A binder for this MarR family DNA-binding transcriptional regulator from Pseudonocardiaceae faces a mixed surface. Acidic and basic side chains project from helices, beside small nonpolar residues and exposed backbone at the adjoining turns. The chemical problem is to cover that surface closely while finding partners for the polar groups that lose their water.

Target sequence: MYSVGDRFESADVFQLLLAFKRMRSRMQQGMAELGLAPGQEMLLGELWRHDGLSQRELVDRLGVEQSTVAKTVRRLEAGGFVRREPDARDGRVSRVLLADRGRDVRDAVERLWRKVDEEFGAGLDRGERERLVALLAKSFGR

Starting antibody Fv: VH: QVQLVQSGAEVKKPGASVKVSCKASGYTFTSYLTNWVRQAPGQGLEWMGLIYPKDRYKNYAQKLQGRVTMTTDTSTSTAYMELRSLRSDDTAVYYCARQPITGFLDYWGQGTLVTVSS VL: DIQMTQSPSSLSASVGDRVTITCKASQNIDYLFGWYQQKPGKAPKRLIYSASKLESGVPSRFSGSGSGTEFTLTISNLQPEDFATYYCQQNEDIPPTFGQGTKLEIK

Folding the sequences together gives this model.
């Protein structure tokens, strides 16, 4: 029950933004220790879930601009984390595949994700963490 | 303890080739990248390229494309860098250096002086 | 290629001094940056990685700061063994590039 211009309970949105900023800052500290550029872990994460995605599929999954994906893919390729191949069914489509370095960095990134998850959830029990994830998914339509 | 031990100094004539070796010990050779960096006398450091022994991925400095070949022998944990068509301005100390898969150069070989003189 | 410009190119200081060396990147490199020390006749040794992280075994009188395009190495309480040439390096993009070096001399 509210209208445009009414003061909504700002603590909810503001607290979510603060939590995101804290988690992002913590992730960036861990990425710096690993020597990975910001955003590389997210793109590699999509490939670990489903290798051989096109750049358009990566854009859709990551929810970022095409130019950002193209730049990240180029840098990952130059670093030996990924390689590109033409799609078997449509040679005009370029597929991004993990190279051995891209597969090998998975353990280090997943350890960092688990460490950040433990720090984030230290004050929550398992049921509360599961409920929180479910509520976030419901709120954003996932 | 991590060690990279390089082959000895070499003297070459212009137009010749040189192949420098770098034997790794104290770590799993195929789990790290090996980089090559050179330093001309009194000058700074210049990156030459890298190789990942696990999948033999390579990336060479653009100015050296066509003249440089980097290889590995995983049975001896040894990296090699060959530079062909040598010129006098290739006179330098050549270093191999280890790179973790998630980082920068952490351990370096002792260097190999290559002198190119007419 | 990303140019790395160090300043000063050389400096003289006394034992116990605090010295600062700066490095400027020609474009944003986030924190993908390191500092190396090289003594005459020796290979470079990494001091700082990811702009501010101290390598194991490096004394705490060394510190790094900065992100983006401007980075600083600070040596507090300078010791005789700190006489060396210092290089900055970026690894944000291929090719990795080094600064031209800063020679630190003891007065």
């Amino acid at each position: 029950m509210y209208s445009v211009g009414d003061r909504f309970e700002s603590a909810d949105v503001f607290q979510l933004l603060l939590a995101f900023k804290r988690m992002r800052s913590r992730m960036q500290q861990g990425m710096a220790e690993l020597g990975l550029a910001p955003g590389q872990e997210m793109l590699l994460g999509e490939l670990w879930r489903h290798d051989g995605l096109s750049q358009r599929e990566l854009v859709d999954r990551l929810g970022v601009e095409q130019s950002t994906v193209a730049k990240t893919v180029r840098r990952l390729e130059a670093g030996g984390f990924v390689r590109r191949e033409p799609d078997a069914r449509d040679g005009r489509v370029s597929r991004v595949l993990l190279a051995d370095r891209g597969r090998d960095v998975r353990d280090a990134v997943e350890r960092l994700w688990r460490k950040v998850d433990e720090e984030f959830g230290a004050g929550l029990d398992r049921g509360e963490r599961e409920r929180l994830v479910a509520l976030l998914a419901k709120s954003f339509g996932r | 303890q991590v060690q990279l031990v390089q082959s000895g100094a070499e003297v070459k004539k212009p137009g010749a080739s040189v192949k420098v070796s770098c034997k790794a010990s104290g770590y799993t050779f195929t789990s790290y990248l090996t980089n090559w960096v050179r330093q001309a006398p009194g000058q700074g450091l210049e990156w030459m390229g890298l190789i990942y022994p696990k999948d033999r991925y390579k990336n060479y400095a653009q100015k050296l494309q066509g003249r440089v070949t980097m290889t590995t022998d995983t049975s001896t944990s040894t990296a090699y860098m060959e530079l062909r068509s040598l010129r006098s301005d290739d006179t330098a100390v050549y270093y191999c250096a280890r790179q973790p898969i998630t980082g920068f150069l952490d351990y370096w070989g002792q260097g190999t002086l290559v002198t190119v003189s007419s | 290629d990303i140019q790395m410009t160090q300043s000063p190119s050389s400096l003289s200081a006394s034992v116990g001094d605090r010295v600062t060396i700066t490095c400027k990147a020609s474009q944003n490199i986030d924190y993908l940056f390191g500092w190396y020390q090289q003594k005459p006749g020796k290979a470079p040794k990494r001091l700082i990685y990811s702009a501010s992280k101290l390598e194991s075994g490096v004394p705490s009188r060394f510190s790094g700061s900065g992100s983006g395009t401007e980075f600083t190495l600070t040596i507090s309480n300078l010791q005789p063994e700190d006489f060396a040439t210092y290089y900055c390096q970026q690894n944000e993009d291929i090719p990795p590039t080094f600064g031209q070096g800063t020679k630190l001399e003891i007065k």

Antibody residues are marked HC (heavy chain) or LC (light chain), and unmarked residues belong to the target. Numbering runs sequentially along each chain, without an antibody numbering scheme. Every structure and binding verdict here is a prediction from a modeled interface, not a measurement. Each mutant is made from and compared with the template, meaning the best design so far.

## Mutant 1: HC 55 and LC 32

HC Asp55, in CDR-H2, hydrogen-bonds to the backbone of target Asp100 despite their like charges. LC Leu32, in CDR-L1, rests on Gly35 and Ala37. Does changing HC aspartate 55 to asparagine and LC leucine 32 to valine make the association less stable?

Yes, it is predicted to be far less stable, with no reliable bound structure. Removing a repulsive charge sounds helpful, but valine may be too short to reach the target loop. Either substitution could be responsible.

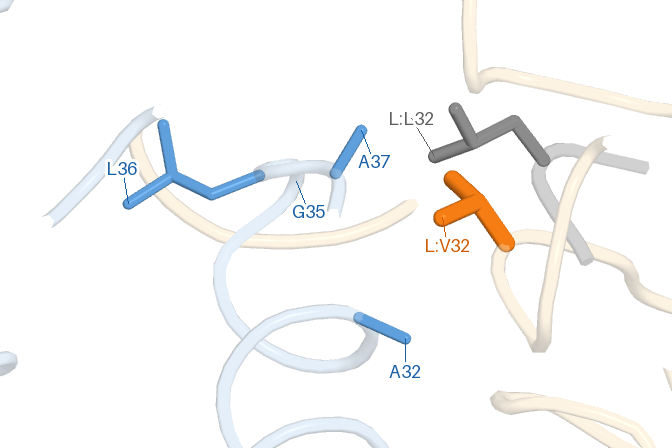
LC leucine 32 to valine, with the old side chain gray, the new one orange, and target Ala32, Gly35, Leu36 and Ala37 blue. In every panel, a dashed line is a polar contact in that particular model; the text goes by what most predictions agree on, which may be fewer bonds.

## Mutant 2: HC 103, LC 31 and LC 50

HC Gly103, in CDR-H3, shares a backbone hydrogen bond with target Leu34. LC Tyr31 touches Ala32 and Pro38 and bonds to the Leu36 backbone, while LC Ser50, in CDR-L2, bonds to the Ala32 backbone. Does affinity drop on changing HC glycine 103 to alanine, LC tyrosine 31 to lysine and LC serine 50 to glycine?

Yes, predicted affinity falls sharply, and the model cannot place the antibody with confidence. Three hydrogen bonds to one short stretch of backbone are put at risk together, which may be too much.

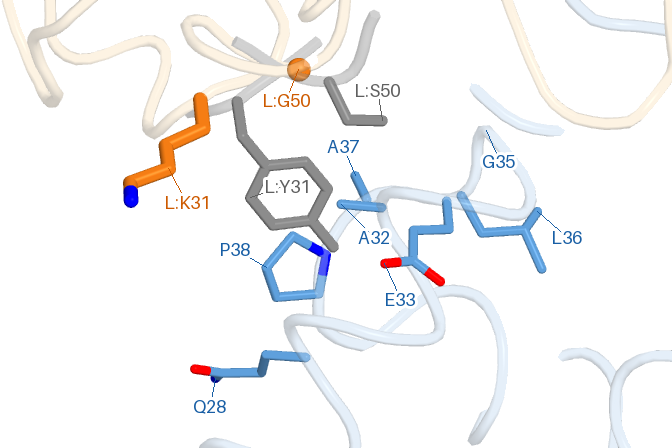
LC tyrosine 31 to lysine and serine 50 to glycine, near target Ala32, Leu36 and Pro38.

## Mutant 3: HC 52, 57 and 100

In CDR-H2, HC Tyr52 lies against target Asp100 and Arg101 and hydrogen-bonds to Asp104. HC Tyr57 covers Gly79 and Gly80 and bonds to the backbone of Glu77 and Ala78. HC Pro100, in CDR-H3, grazes Arg101. Is changing HC tyrosine 52 to phenylalanine, tyrosine 57 to arginine and proline 100 to tyrosine an upgrade or a downgrade?

A large predicted downgrade, with no dependable pose. Phenylalanine cannot bond to Asp104, arginine replaces a flat ring with a flexible charge, and losing proline may reshape the loop. Their effects cannot be separated.

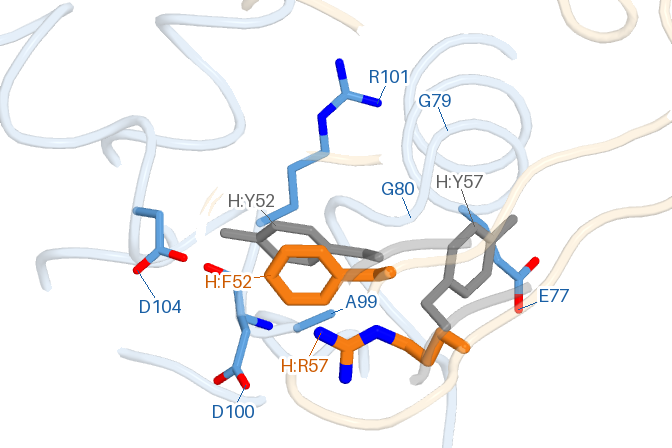
HC tyrosine 57 to arginine and tyrosine 52 to phenylalanine, overlaid on the template's pose near target Gly79, Gly80 and Asp104.

## Mutant 4: HC 57

HC Tyr57 meets the end of a target helix, bonding to the backbone of Glu77 and Ala78 and covering Gly79 and Gly80. If a mutant changing HC tyrosine 57 to phenylalanine were built, would it outbind the template?

Most likely yes, according to the model, and it becomes the template. The hydrogen bonds disappear, but the ring lies on Ala78, Gly79 and Gly80. In CDR-L3, LC Glu92 gains contact with Ala37 and LC Asp93 with Arg75. The hydroxyl's bonds perhaps did not repay the cost of shedding water, and its removal may let the antibody settle differently.

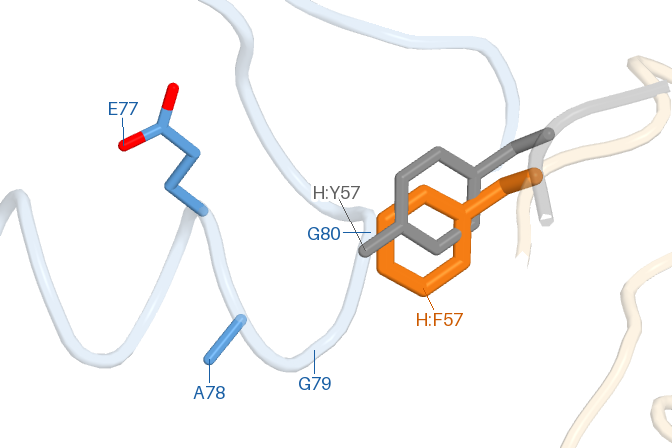
HC tyrosine 57 to phenylalanine beside target Glu77, Ala78, Gly79 and Gly80.

## Mutant 5: HC 52

HC Tyr52 sets its ring against target Asp100 and Arg101 and its hydroxyl against Asp104. What is the likely effect of changing HC tyrosine 52 to glutamine?

Likely a large loss in binding, as no convincing complex emerges. Glutamine can donate a hydrogen bond, but it lacks the broad, rigid ring that probably both packs here and aims the donor.

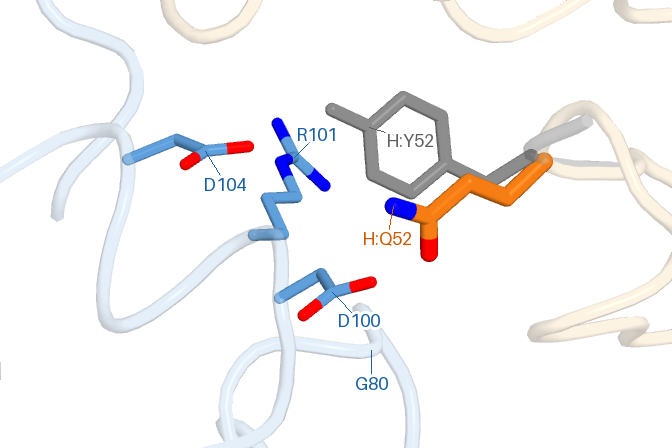
HC tyrosine 52 to glutamine, overlaid on the template's pose near target Asp100, Arg101 and Asp104.

## Mutant 6: HC 57, HC 102 and LC 53

HC Phe57 covers target Ala78 through Gly80, HC Thr102 in CDR-H3 touches Leu34 and Val105, and LC Lys53 in CDR-L2 forms a salt bridge with Glu33. Does changing HC phenylalanine 57 to histidine, HC threonine 102 to glutamine and LC lysine 53 to tyrosine leave binding better or worse?

Far worse in the prediction, with the pose left uncertain. Two largely nonpolar contacts receive more polar side chains and a charge pair is removed, any of which could contribute.

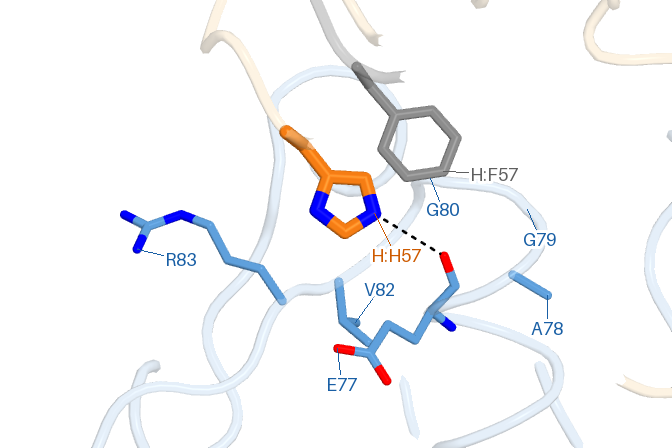
HC phenylalanine 57 to histidine near target Ala78, Gly79 and Gly80.

## Mutant 7: HC 52 and LC 49

HC Tyr52 spans target Asp100, Arg101 and Asp104, whereas the framework residue LC Tyr49 only brushes Glu33. Does changing HC tyrosine 52 to valine and LC tyrosine 49 to phenylalanine destabilize the association?

Yes, severely in the model, which finds no trustworthy arrangement. Valine has neither tyrosine's reach nor its hydroxyl, making it the likelier cause, though it is not tested alone.

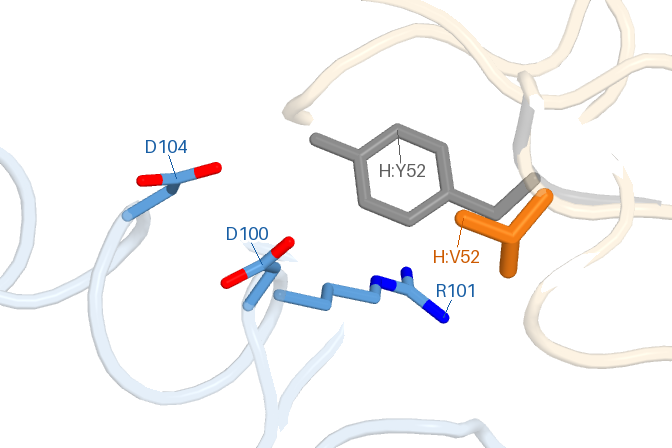
HC tyrosine 52 to valine, overlaid on the template's pose near target Asp100, Arg101 and Asp104.

## Mutant 8: HC 52 and 101

HC Tyr52 bonds to target Asp104. Nearby in CDR-H3, HC Ile101 fits against Arg101, Asp104 and Val105, and its backbone hydrogen-bonds to Arg101. Does changing HC tyrosine 52 to aspartate and isoleucine 101 to tryptophan cost affinity?

Yes, the predicted loss is large, and the bound position is unresolved. Aspartate would bring a negative charge toward two target carboxylates, while tryptophan may be too bulky against the helix.

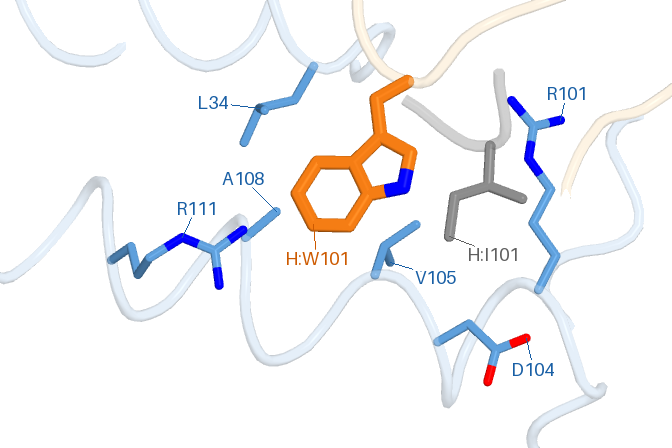
HC isoleucine 101 to tryptophan, overlaid on the template's pose near target Arg101, Asp104 and Val105.

## Mutant 9: LC 49 and 50

LC Tyr49 skims target Glu33, and in this template LC Ser50 rests against the same residue. For binding, is changing LC tyrosine 49 to lysine and serine 50 to tyrosine an upgrade or a downgrade?

A predicted downgrade. LC Lys49 finds no lasting partner, while LC Tyr50 touches Ala32 and Glu33 and bonds to the Glu33 backbone. However, LC Lys53 loses its packing on Glu33, and LC Glu92 loses its Ala37 contact and its salt bridge with Arg75. The new ring may win local contacts by displacing the light chain.

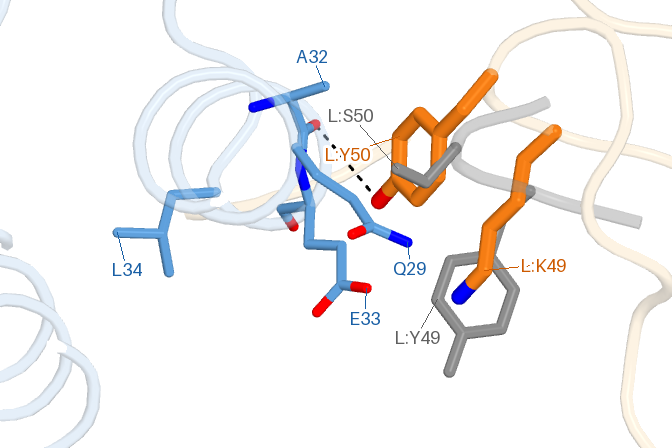
LC serine 50 to tyrosine and tyrosine 49 to lysine near target Ala32 and Glu33.

## Mutant 10: HC 52 and LC 30

HC Tyr52 contacts target Asp100, Arg101 and Asp104, and LC Asp30, in CDR-L1, touches Pro38. Would a mutant changing HC tyrosine 52 to leucine and LC aspartate 30 to asparagine beat the template?

Probably not; it is predicted to fall far short and has no credible pose. Leucine offers nonpolar bulk but no flat face or donor for Asp104, which plausibly matters more than the modest LC substitution.

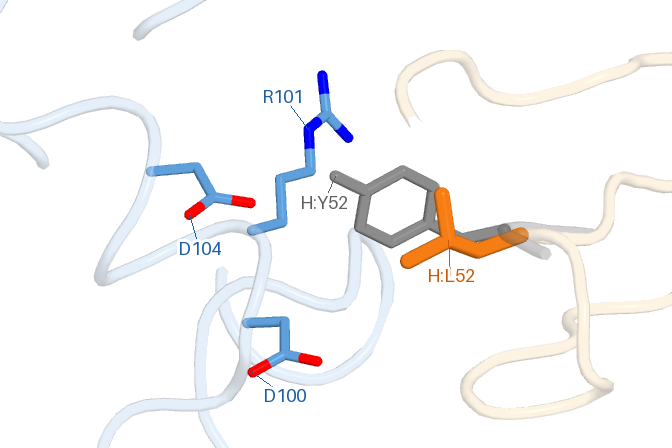
HC tyrosine 52 to leucine, overlaid on the template's pose near target Asp100, Arg101 and Asp104.

## Mutant 11: HC 33

HC Leu33, in CDR-H1, leans on just one target residue, Arg101. What should be expected from changing HC leucine 33 to alanine?

A large predicted loss in binding, with no well-defined complex. Leucine probably supports the arginine's hydrocarbon stem and may also brace neighboring antibody loops, whereas alanine would leave a gap.

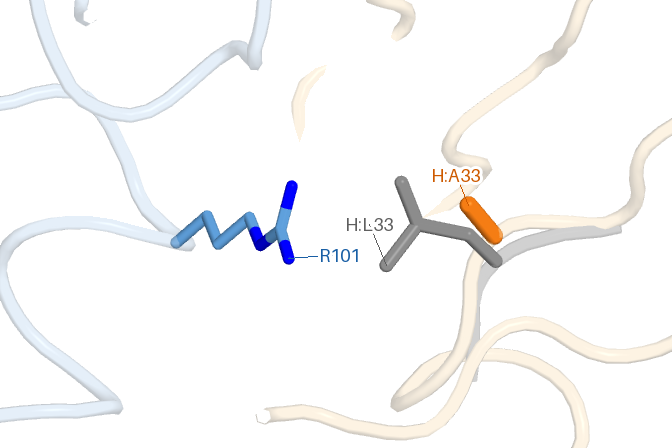
HC leucine 33 to alanine, overlaid on the template's pose beside target Arg101.

## Mutant 12: HC 101 and LC 30

HC Ile101 sits against target Arg101, Asp104 and Val105, with a backbone bond to Arg101, and LC Asp30 meets Pro38. Is binding better or worse after changing HC isoleucine 101 to valine and LC aspartate 30 to asparagine?

Better, the model predicts, and both substitutions enter the template. Both positions keep the same partners, so the contacts do not explain the gain. Valine may fit more easily, or a neutral amide may suit proline better than a charge does. This also points to HC Leu52 as the main problem in mutant 10.

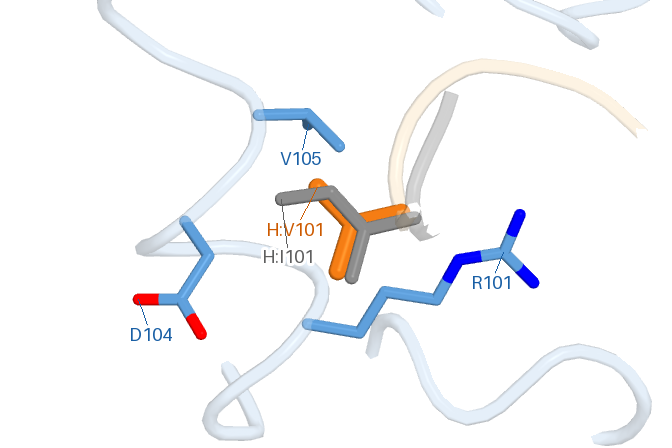
HC isoleucine 101 to valine against target Arg101, Asp104 and Val105.

## Mutant 13: HC 104, LC 30 and LC 92

HC Phe104, in CDR-H3, has no persistent target contact. LC Asn30 touches Pro38, and LC Glu92 touches Ala37 and forms a salt bridge with Arg75. Does changing HC phenylalanine 104, LC asparagine 30 and LC glutamate 92 all to tyrosine make the association less stable?

No, it is predicted to become more stable, and all three pass into the template. HC Tyr104 still has no regular partner, and LC Tyr30 lies on Pro38. LC Tyr92 packs against Ala37 and Arg75 and hydrogen-bonds to the arginine. Aromatic rings pair well with proline and arginine, which may outweigh the lost salt bridge, but no single substitution can be credited.

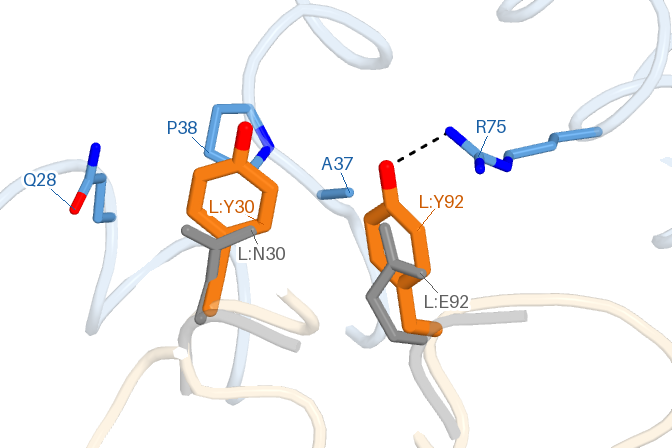
LC glutamate 92 to tyrosine and asparagine 30 to tyrosine near target Ala37, Pro38 and Arg75.

## Mutant 14: HC 55 and LC 30

HC Asp55 bonds to the backbone of target Asp100, and LC Tyr30 covers Pro38. Is affinity lost on changing HC aspartate 55 to valine and LC tyrosine 30 to isoleucine?

Yes, predicted affinity drops steeply, and no firm pose is found. Valine's side chain cannot make the hydrogen bond, and branched isoleucine may fit the proline poorly.

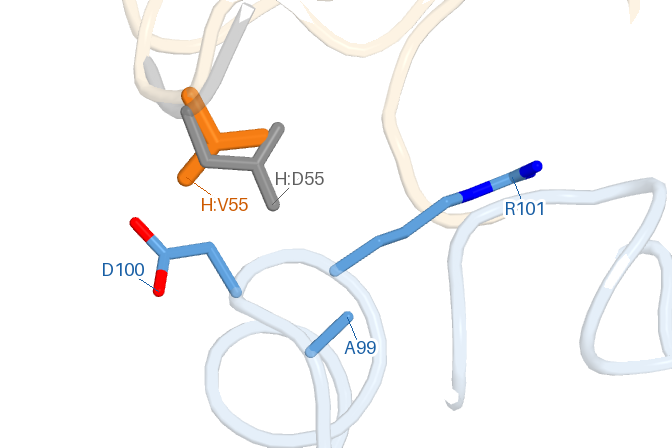
HC aspartate 55 to valine near target Ala99, Asp100 and Arg101.

## Mutant 15: HC 101 and LC 50

HC Val101 nestles against target Arg101, Asp104 and Val105, while LC Ser50 touches Glu33. Is changing HC valine 101 to glutamate and LC serine 50 to tyrosine an upgrade or a downgrade?

A steep downgrade in the model, without a reliable complex. Glutamate might pair with Arg101, but it would also press a charge against Asp104 and Val105. LC Tyr50, seen in mutant 9, may add crowding.

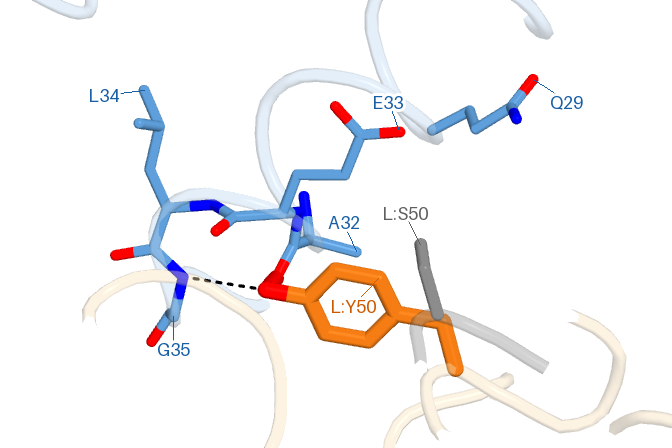
LC serine 50 to tyrosine near target Gln29, Ala32 and Glu33.

## Mutant 16: HC 54, LC 93 and LC 94

HC Lys54, in CDR-H2, touches target Asp100 and forms a salt bridge with Asp104. In CDR-L3, LC Asp93 now pairs with both Arg74 and Arg75, and LC Ile94 rests on Ala78. Would changing HC lysine 54 to threonine, LC aspartate 93 to tryptophan and LC isoleucine 94 to valine give a stronger binder?

Probably not; the mutant is predicted to be much weaker, and its placement is uncertain. Removing complementary charges from two separate patches is a plausible cause, though the changes in size could also matter.

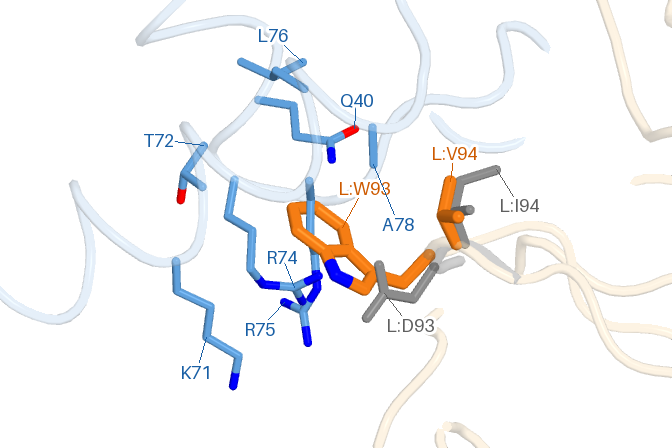
LC aspartate 93 to tryptophan and isoleucine 94 to valine, overlaid on the template's pose near target Arg74, Arg75 and Ala78.

## Mutant 17: HC 55 and LC 31

HC Asp55 retains its bond to the target Asp100 backbone, and LC Tyr31 now lies against Gln28 and Gln29. What is the likely effect of changing HC aspartate 55 to tyrosine and LC tyrosine 31 to asparagine?

Likely a large loss in binding, with no clear bound structure. A big ring may not fit in the aspartate's place, and asparagine offers the glutamines less surface. Neither position is tested alone.

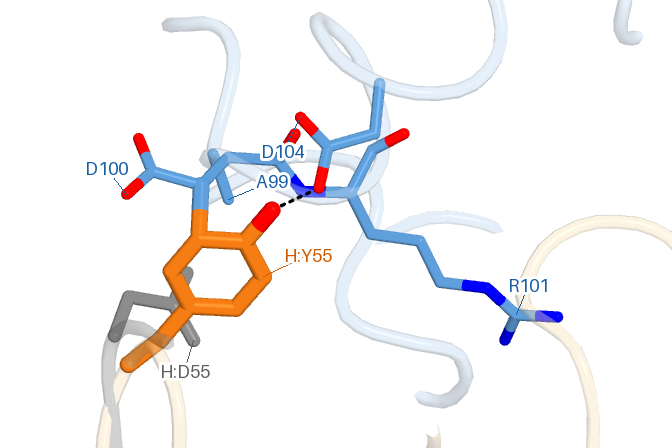
HC aspartate 55 to tyrosine near target Asp100, Arg101 and Asp104.

## What the target asks of a binder

The best design is mutant 13, predicted to bind far better than the start and with a confidently modeled interface. It differs by HC Phe57, Val101 and Tyr104 and by LC Tyr30 and Tyr92.

Final sequence: VH: QVQLVQSGAEVKKPGASVKVSCKASGYTFTSYLTNWVRQAPGQGLEWMGLIYPKDRFKNYAQKLQGRVTMTTDTSTSTAYMELRSLRSDDTAVYYCARQPVTGYLDYWGQGTLVTVSS VL: DIQMTQSPSSLSASVGDRVTITCKASQNIYYLFGWYQQKPGKAPKRLIYSASKLESGVPSRFSGSGSGTEFTLTISNLQPEDFATYYCQQNYDIPPTFGQGTKLEIK

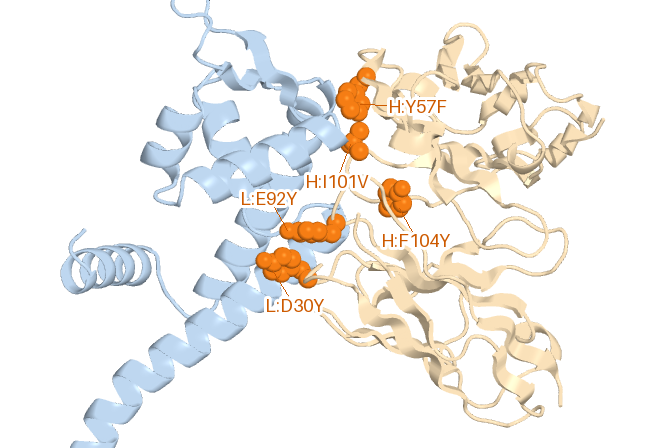
The final complex, with the target pale blue, the antibody pale orange and the side chains that differ from the start as orange spheres.

Around target Asp100, Arg101, Asp104 and Val105, the predictions favor tyrosine at HC 52 and leucine at HC 33, each supported by a single substitution. They also favor a compact nonpolar residue at HC 101 and, less certainly, lysine at HC 54 and aspartate at HC 55. Over Ala78 through Gly80, they prefer phenylalanine at HC 57.

The remaining preferences rest on combined substitutions. The favored design holds target Leu34 with HC Thr102 and Gly103, covers the adjoining loop with LC Leu32, and sets LC tyrosines 30, 31 and 92 against Pro38, the two glutamines and Arg75, respectively. LC Lys53 balances Glu33, and LC Asp93 balances Arg74 and Arg75.

The predictions argue against replacing HC Tyr52 or trimming HC Leu33. More tentatively, they discourage bulk or negative charge at HC 101, a large ring at LC 50, and removing a salt bridge without supplying another contact in its place.